Supplementary Note: Sequential substitutions in an 84-residue minibinder against an Hpt domain-containing protein

The target was an Hpt domain-containing protein from Sphingorhabdus sp., possibly one domain of a longer chain. Hpt domains are helical modules that relay phosphoryl groups in bacterial signalling. The complexes and the outcomes described here all came from a structure prediction model; they are reasonable estimates, and nothing was measured.

Target sequence: MPNVLTTDKDVLLQAIKDHSEAEEHSSRADDVTDSKTQRSAQRLAERIPAYLENCSHNVTIMQEALDRADFEAVAILGHNLRGSGGAFGFQAITDFGAGLELASEDNDLEKARTLLRALSSYLKGIEIPA

Starting minibinder sequence: MSERLIEITVDLYFEIEDEIIEILVDYGMEDVFNDDNVDNMVYGKALSYAKYYGLDDEEFEKIFNTLVDLLIPAYEKIKEELKQ

Modelled complex:
């Protein structure tokens, strides 16, 4: 089933423009634009703990996948970490993700386990114990 | 939305769409890759692009909201096609 339809660029451009017009109409009804901007900054700061929790959960999933030698699962979750870590200000998470992808390509179980342990320890060092 | 933000949004949309197809089709990961993963992928990539282009919070939010609203239906369409 390799014939998955992708979005046509002209359709996408129109959809983006239509979405922007609809969003602007809704935003124009807002009485405080500065308040919306402040909520966006707060949401970014609030998403960091949830992001780090998701990273920790993904470490557990990848450890279980390695127990099954499921390197494809490790590669895709590592790729997700590689794609997102830098944006949240955690270059180390990006680097761990890239390392996990490489270890998966090599079917290198011990390297992948070592990287996951290091990533788990790194994530615990960021989190504040309750 | 400015022409600049539209071009950034288009580039990012196709990057994410290609990655979703790779995950679901090439790796067959539909049982573990869900809407939360799509949301997180869009969020992280949009933040990375915002840092690269120097976008402010309002510009970031516009790109993020646009991409989530367009890519969730695209993700669902891909899943539906895989049921065939």
């Amino acid at each position: 089933m390799p014939n998955v339809l992708t979005t046509d660029k002209d359709v996408l451009l129109q959809a983006i423009k239509d979405h922007s017009e609809a969003e602007e109409h809704s935003s124009r009804a807002d009485d405080v634009t500065d308040s919306k901007t402040q909520r966006s900054a707060q949401r970014l700061a609030e998403r960091i703990p949830a992001y780090l929790e998701n990273c920790s959960h993904n470490v557990t999933i990848m450890q279980e996948a390695l127990d099954r030698a499921d390197f494809e699962a490790v590669a895709i979750l590592g790729h997700n970490l590689r794609g997102s870590g830098g944006a949240f200000g955690f270059q180390a998470i990006t680097d761990f993700g890239a390392g996990l992808e490489l270890a998966s390509e090599d079917n290198d179980l011990e390297k992948a386990r070592t990287l996951l342990r290091a990533l788990s320890s790194y994530l615990k060092g960021i989190e504040i114990p309750a | 939305m400015s022409e600049r933000l539209i071009e950034i949004t288009v580039d990012l949309y196709f990057e994410i769409e290609d990655e979703i197809i790779e995950i679901l089709v090439d790796y067959g990961m539909e049982d573990v890759f869900n809407d939360d993963n799509v949301d997180n992928m869009v969020y992280g990539k949009a933040l990375s692009y915002a840092k690269y282009y120097g976008l402010d919070d309002e510009e970031f939010e516009k790109i993020f909201n646009t991409l989530v609203d367009l890519l969730i239906p695209a993700y669902e369409k891909i899943k539906e096609e895989l049921k065939q």

The starting design was a small, largely helical protein, rich in acidic residues. The model did not place it reliably on the target, so none of its residues could be assigned a dependable partner. It served as the first reference, and each variant below was compared with the reference standing at that point.

1. The first variant carried N40->D in helix 2 of the binder, exchanging a neutral amide for an acid of similar size. With the reference not reliably placed, no target contact could be assigned to N40. The variant was expected to bind about as well as the reference, which was retained. D40 had no dependable contact either, so the effect of the added charge could not be interpreted.

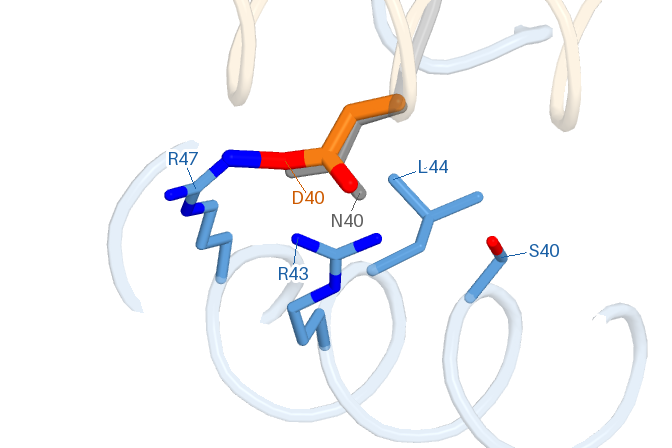
Close-up of N40->D, with the old side chain in gray, the new one in orange and target residues S40, R43, L44 and R47 in blue; the old binder is laid onto the new pose. Dashes in these pictures mark polar contacts in a single prediction; a bond that most other predictions lack is treated as absent in the text.

2. The next variant carried K51->N, also in helix 2, replacing a long, positively charged side chain with a shorter neutral one. K51 had no assignable partner on the target. No real change in binding was predicted, and the reference stayed in place. The binder was still not placed with confidence, leaving no contact from which to argue.

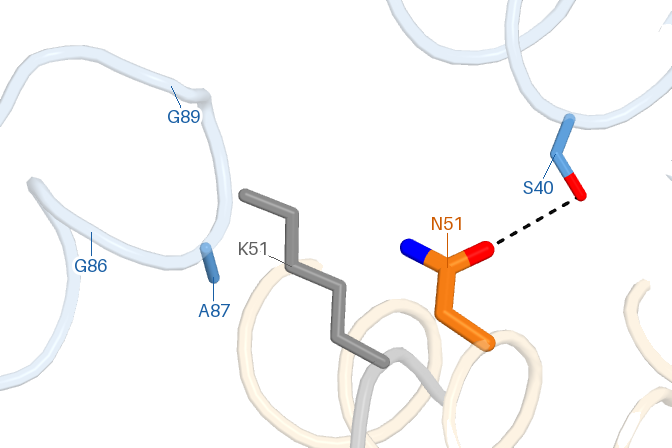
Close-up of K51->N with target residues S40, G86, A87 and G89.

3. K45->Y exchanged a charged side chain for an aromatic one in helix 2. What K45 touched, if anything, was unknown. The modelled interface neither improved nor deteriorated appreciably, and the reference was kept. Y45 gained no dependable contact, so the swap said little about whether an aromatic group suits this position.

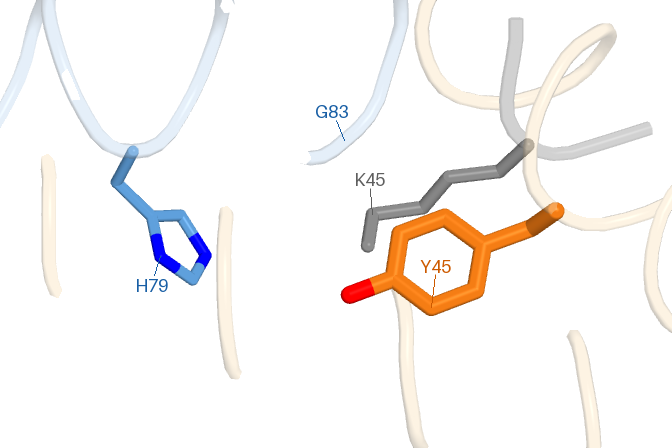
Close-up of K45->Y with target residues H79 and G83.

4. In helix 1, I23->L swapped one aliphatic side chain for another of the same size but different branching. No contact could be assigned to I23 beforehand. The variant ranked level with the reference, which was not replaced. The pose remained uncertain, though a small effect would be in keeping with so conservative a swap.

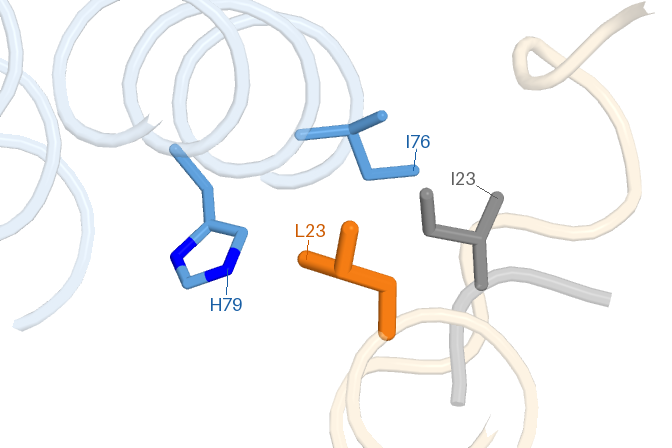
Close-up of I23->L with target residues I76 and H79.

5. Y43->P placed a proline within helix 2, removing an aromatic side chain whose partner, if any, was unknown. This variant was expected to be a weaker binder, and the reference was retained. No reliable contact appeared at P43. Proline commonly disrupts helices, so damage to the binder's own fold is a plausible cause.

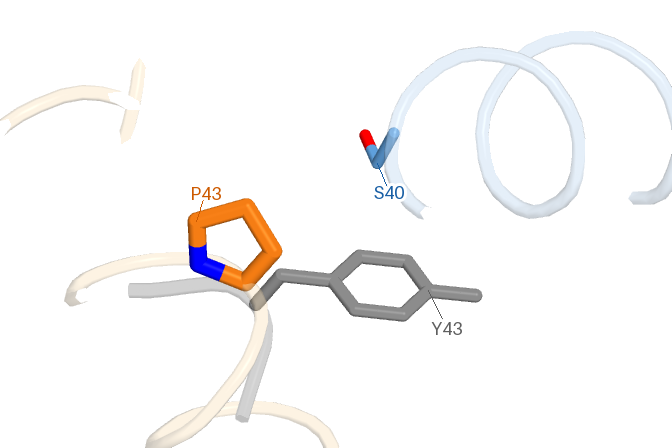
Close-up of Y43->P with target residue S40; the old binder is laid onto the new pose.

6. V10->M lengthened a hydrophobic side chain in helix 1. V10 had no assignable contact in the reference. The variant was expected to be a stronger binder and became the new reference. M10 now had a defined site, lying against target residues K9, L12, L13 and I16. The longer side chain probably covers more of this largely greasy patch than valine could.

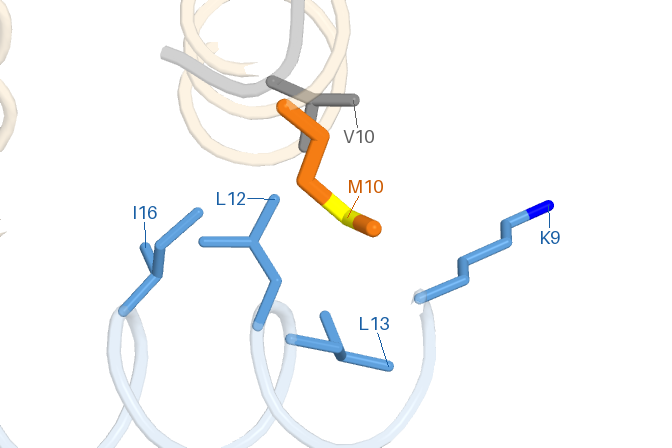
Close-up of V10->M with target residues K9, L12, L13 and I16.

7. Position 40 was revisited with N40->Q, one methylene longer and still neutral. In the new reference, N40 sat against target residues Y51 and F88. Predicted binding was about the same, and the reference stood. Q40 kept both neighbours and added a hydrogen bond to the backbone of target A50, while the binder's M29 lost its contact with target I76. The gain and the loss may have offset each other.

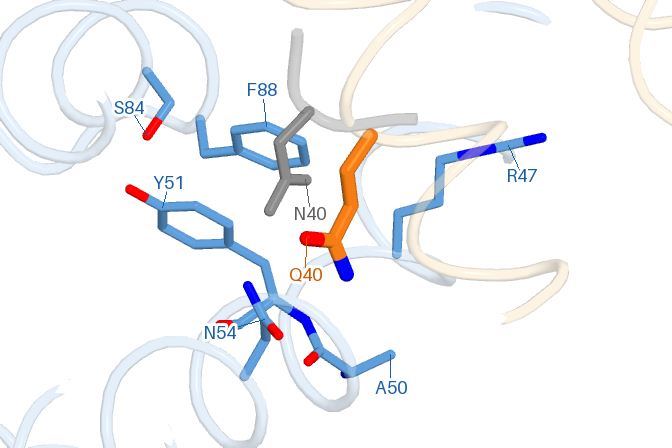
Close-up of N40->Q with target residues R47, A50, Y51, N54, S84 and F88.

8. M10->F put a rigid aromatic ring where the reference had a flexible methionine, in contact with target K9, L12, L13 and I16. The modelled interface deteriorated, and M10 was kept. F10 had no dependable contact, and the model was no longer sure of the placement. Since phenylalanine is also hydrophobic, greasiness alone seems insufficient here; the ring's bulk may suit the site poorly.

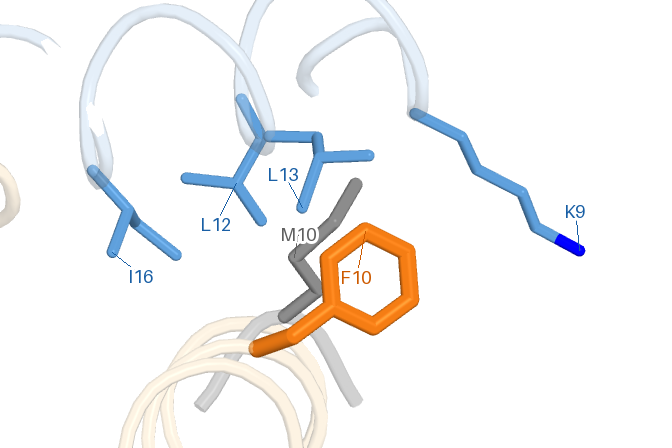
Close-up of M10->F with target residues K9, L12, L13 and I16.

9. M29->K replaced a hydrophobic side chain with a positively charged one in the loop after helix 1. M29 had rested against target A73 and I76. The variant was expected to be a far stronger binder, and it became the reference. K29 formed a salt bridge with target D70 and lay against E72 and I76. Elsewhere, the binder's V32 reached A73 and its E61 paired with target R43, while E17 lost its contact with T7. Opposite charge near D70 and E72 is the likely main benefit.

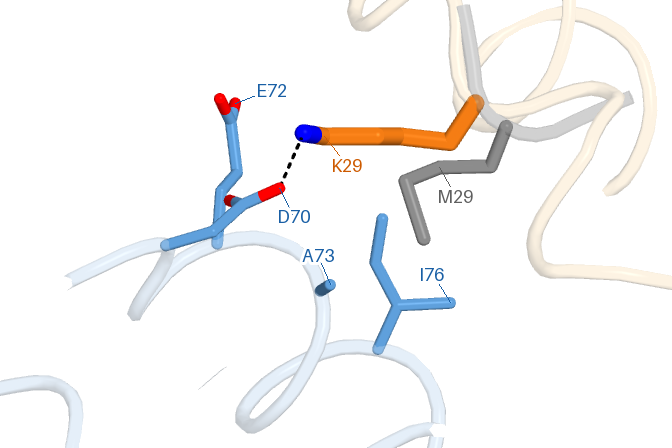
Close-up of M29->K with target residues D70, E72, A73 and I76.

10. E19->D, in helix 1, shortened an acidic side chain by one methylene. E19 had been only at the margin of contact with target H79. A weaker binder was predicted, and the reference was unchanged. D19 no longer held even that contact, probably because of its shorter reach, although the binder's E81 gained one with target L5. So slight a loss does not fully explain the result.

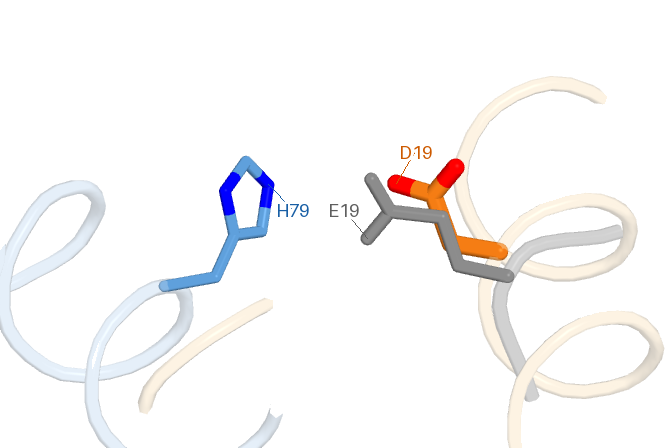
Close-up of E19->D with target residue H79.

11. I23->T exchanged an aliphatic side chain in helix 1 for a smaller, more polar one. I23 had lain against target I76. The variant was expected to bind far more weakly, so I23 stayed. T23 kept only a marginal contact with I76, and the binder's K29 lost its salt bridge with D70 and its contacts with E72 and I76. Threonine probably offers too little hydrophobic surface to I76.

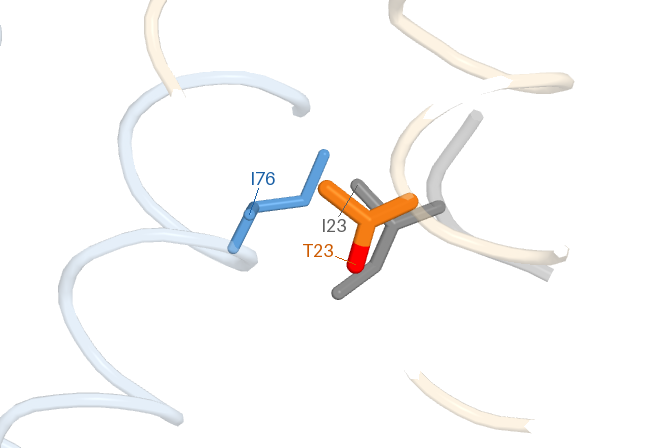
Close-up of I23->T with target residue I76.

12. K29->E reversed the charge at the loop position that held the salt bridge with target D70 and also touched E72 and I76. The modelled interface deteriorated greatly, and the reference was retained. E29 had no lasting contact with the target, and the binder's D36 also lost its contact with N54. Repulsion between the new acid and the target's D70 and E72 is the likely reason.

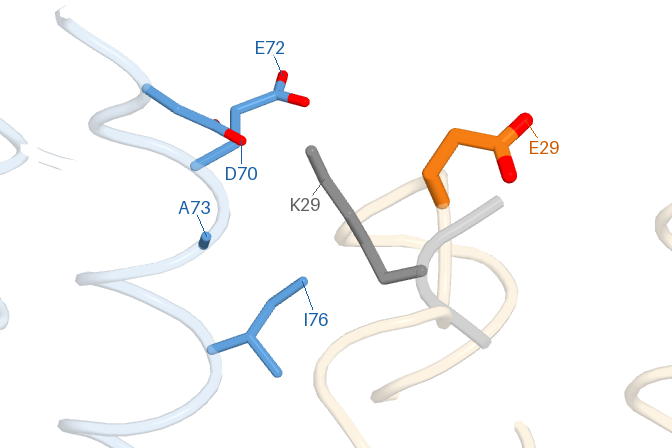
Close-up of K29->E with target residues D70, E72, A73 and I76.

13. Y13->T, in helix 1, replaced a large aromatic side chain with a small one that kept a hydroxyl. Y13 had been hydrogen-bonded to target T7 and in contact with both T7 and L12. Predicted binding fell sharply, and Y13 was kept. T13 still touched L12 but lost T7. Farther away, Y43 lost A87, E61 lost its salt bridge with R43, and F64 lost R47. The smaller side chain probably could not fill the same space.

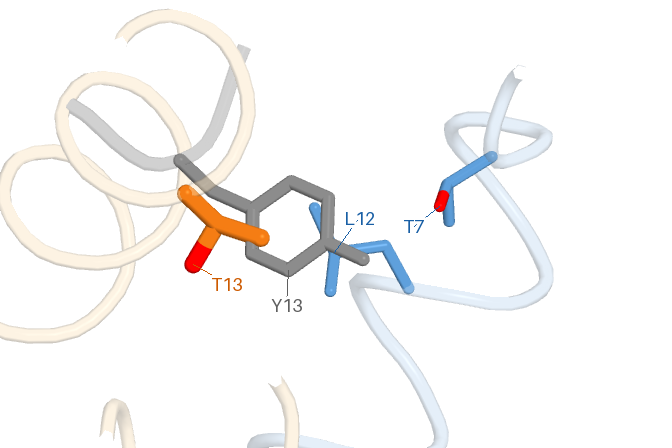
Close-up of Y13->T with target residues T7 and L12.

14. N40->D was tried again, now in the reference carrying M10 and K29. N40 lay against target Y51 and F88. This time the variant was expected to be a stronger binder, and it became the new reference. D40 kept Y51, gave up F88 and formed a hydrogen bond to target N54; the binder's I78 and E81 both gained contact with L5. The new polar contact with N54 may account for part of the gain.

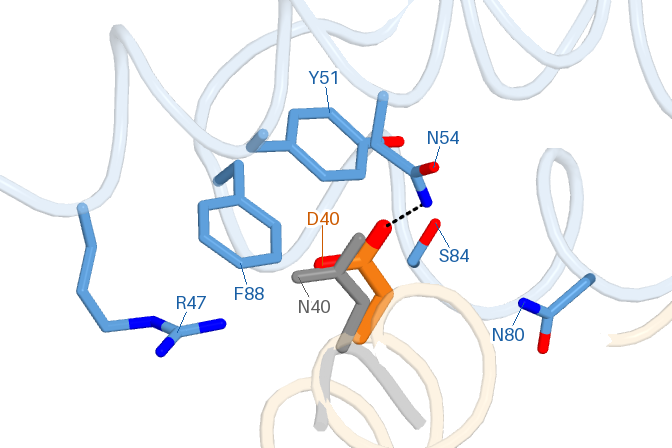
Close-up of N40->D with target residues R47, Y51, N54, N80, S84 and F88.

15. Y27->K, near the end of helix 1, replaced an aromatic side chain with a positively charged one. Y27 had been in contact with target E72 and I76. The modelled interface improved, and K27 was carried forward in the reference. K27 touched the same two residues, while the binder's I21 moved from L5 to V4. A positive charge near E72 is probably favourable, although the model showed no defined salt bridge between them.

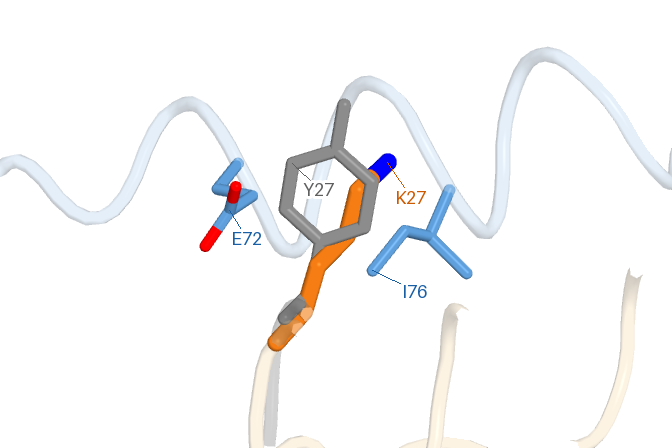
Close-up of Y27->K with target residues E72 and I76.

16. D36->A, in helix 2, removed an acidic group that lay against target N54. The variant was predicted to bind about equally well, and the reference stayed. A36 still touched N54, the binder's I21 returned from V4 to L5, and D57 gained S40. The charge at position 36 therefore appears to contribute little.

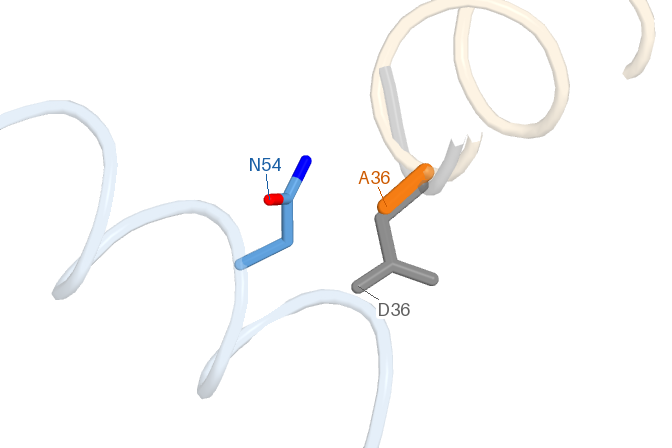
Close-up of D36->A with target residue N54.

17. D39->E lengthened an acidic side chain in helix 2 that formed a salt bridge with target R47. A weaker binder was expected, and D39 was retained. E39 kept the salt bridge, so the direct contact does not explain the decline. Elsewhere, E17 lost T7, V32 exchanged I61 for L77, and I21 exchanged V4 for L5. The extra length may have disturbed the surrounding fit.

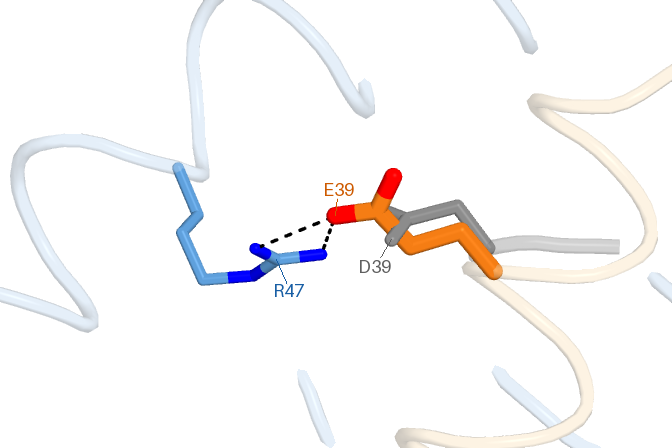
Close-up of D39->E with target residue R47.

18. I21->K replaced an aliphatic side chain in helix 1 with a long, charged one. I21 had been in contact with target V4. Predicted binding was about the same, and the reference was not replaced. K21 still touched V4 and added a hydrogen bond to T6; the binder's D57 gained S40, but E17 lost T7. These modest gains and losses may have balanced.

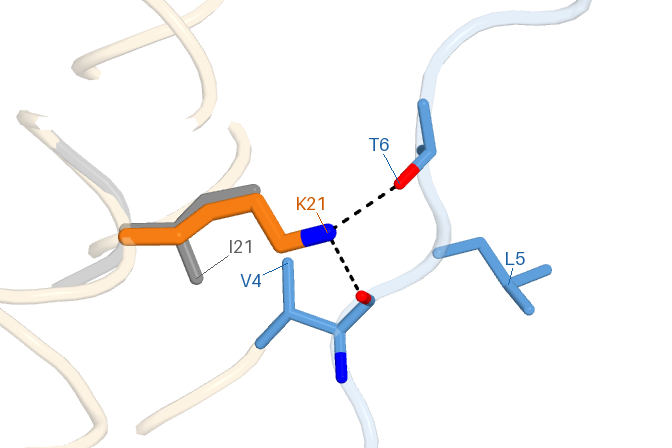
Close-up of I21->K with target residues V4, L5 and T6.

The best design overall was therefore the reference set by the Y27->K variant, which combined V10->M, M29->K, N40->D and Y27->K. It was expected to be a far stronger binder than the starting design, and its interface was modelled with confidence.

Final minibinder sequence: MSERLIEITMDLYFEIEDEIIEILVDKGKEDVFNDDNVDDMVYGKALSYAKYYGLDDEEFEKIFNTLVDLLIPAYEKIKEELKQ

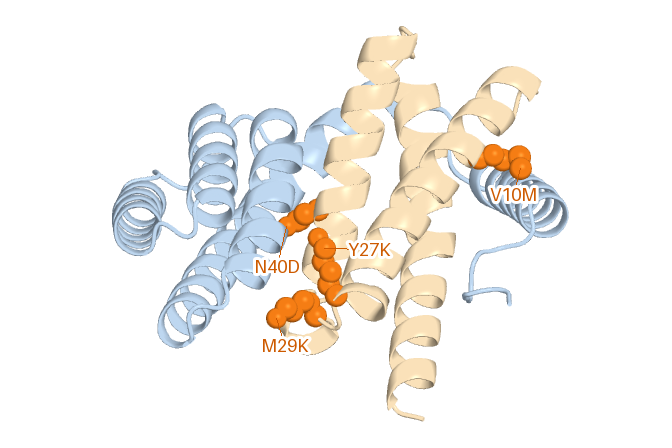
The whole final complex, with the target in pale blue, the binder in pale orange and the side chains that differ from the start as orange spheres.

The predictions suggest that this target wants a binder with both greasy and charged contacts, each in its own place. Along helix 1, they favor a flexible hydrophobic side chain at position 10, against target K9, L12, L13 and I16; methionine did better than either valine or phenylalanine. They favor a large aromatic at position 13, where tyrosine meets T7 and L12, and an aliphatic residue at position 23, facing I76. Leucine at 23 was tried only before the pose was defined, so its merit there remains open.

Near the target's acidic D70 and E72, the predictions favor positive charge. Lysine at position 29 had the clearest support, since both methionine and glutamate were predicted to be much weaker there; lysine at 27 brought a further gain. Acidic side chains are best kept away from this corner.

Helix 2 faces a different surface, where acids find partners: D39 pairs with R47, and D40 reaches N54. Side-chain length may matter here, as glutamate at 39 was predicted to be worse despite keeping its salt bridge. At 40, aspartate helped only once the pose was defined, and glutamine made no difference. Proline at position 43 is best avoided. Positions 21 and 36 look tolerant of the changes tried, while the swaps at 45 and 51 were made without a reliable pose and teach little about the interface.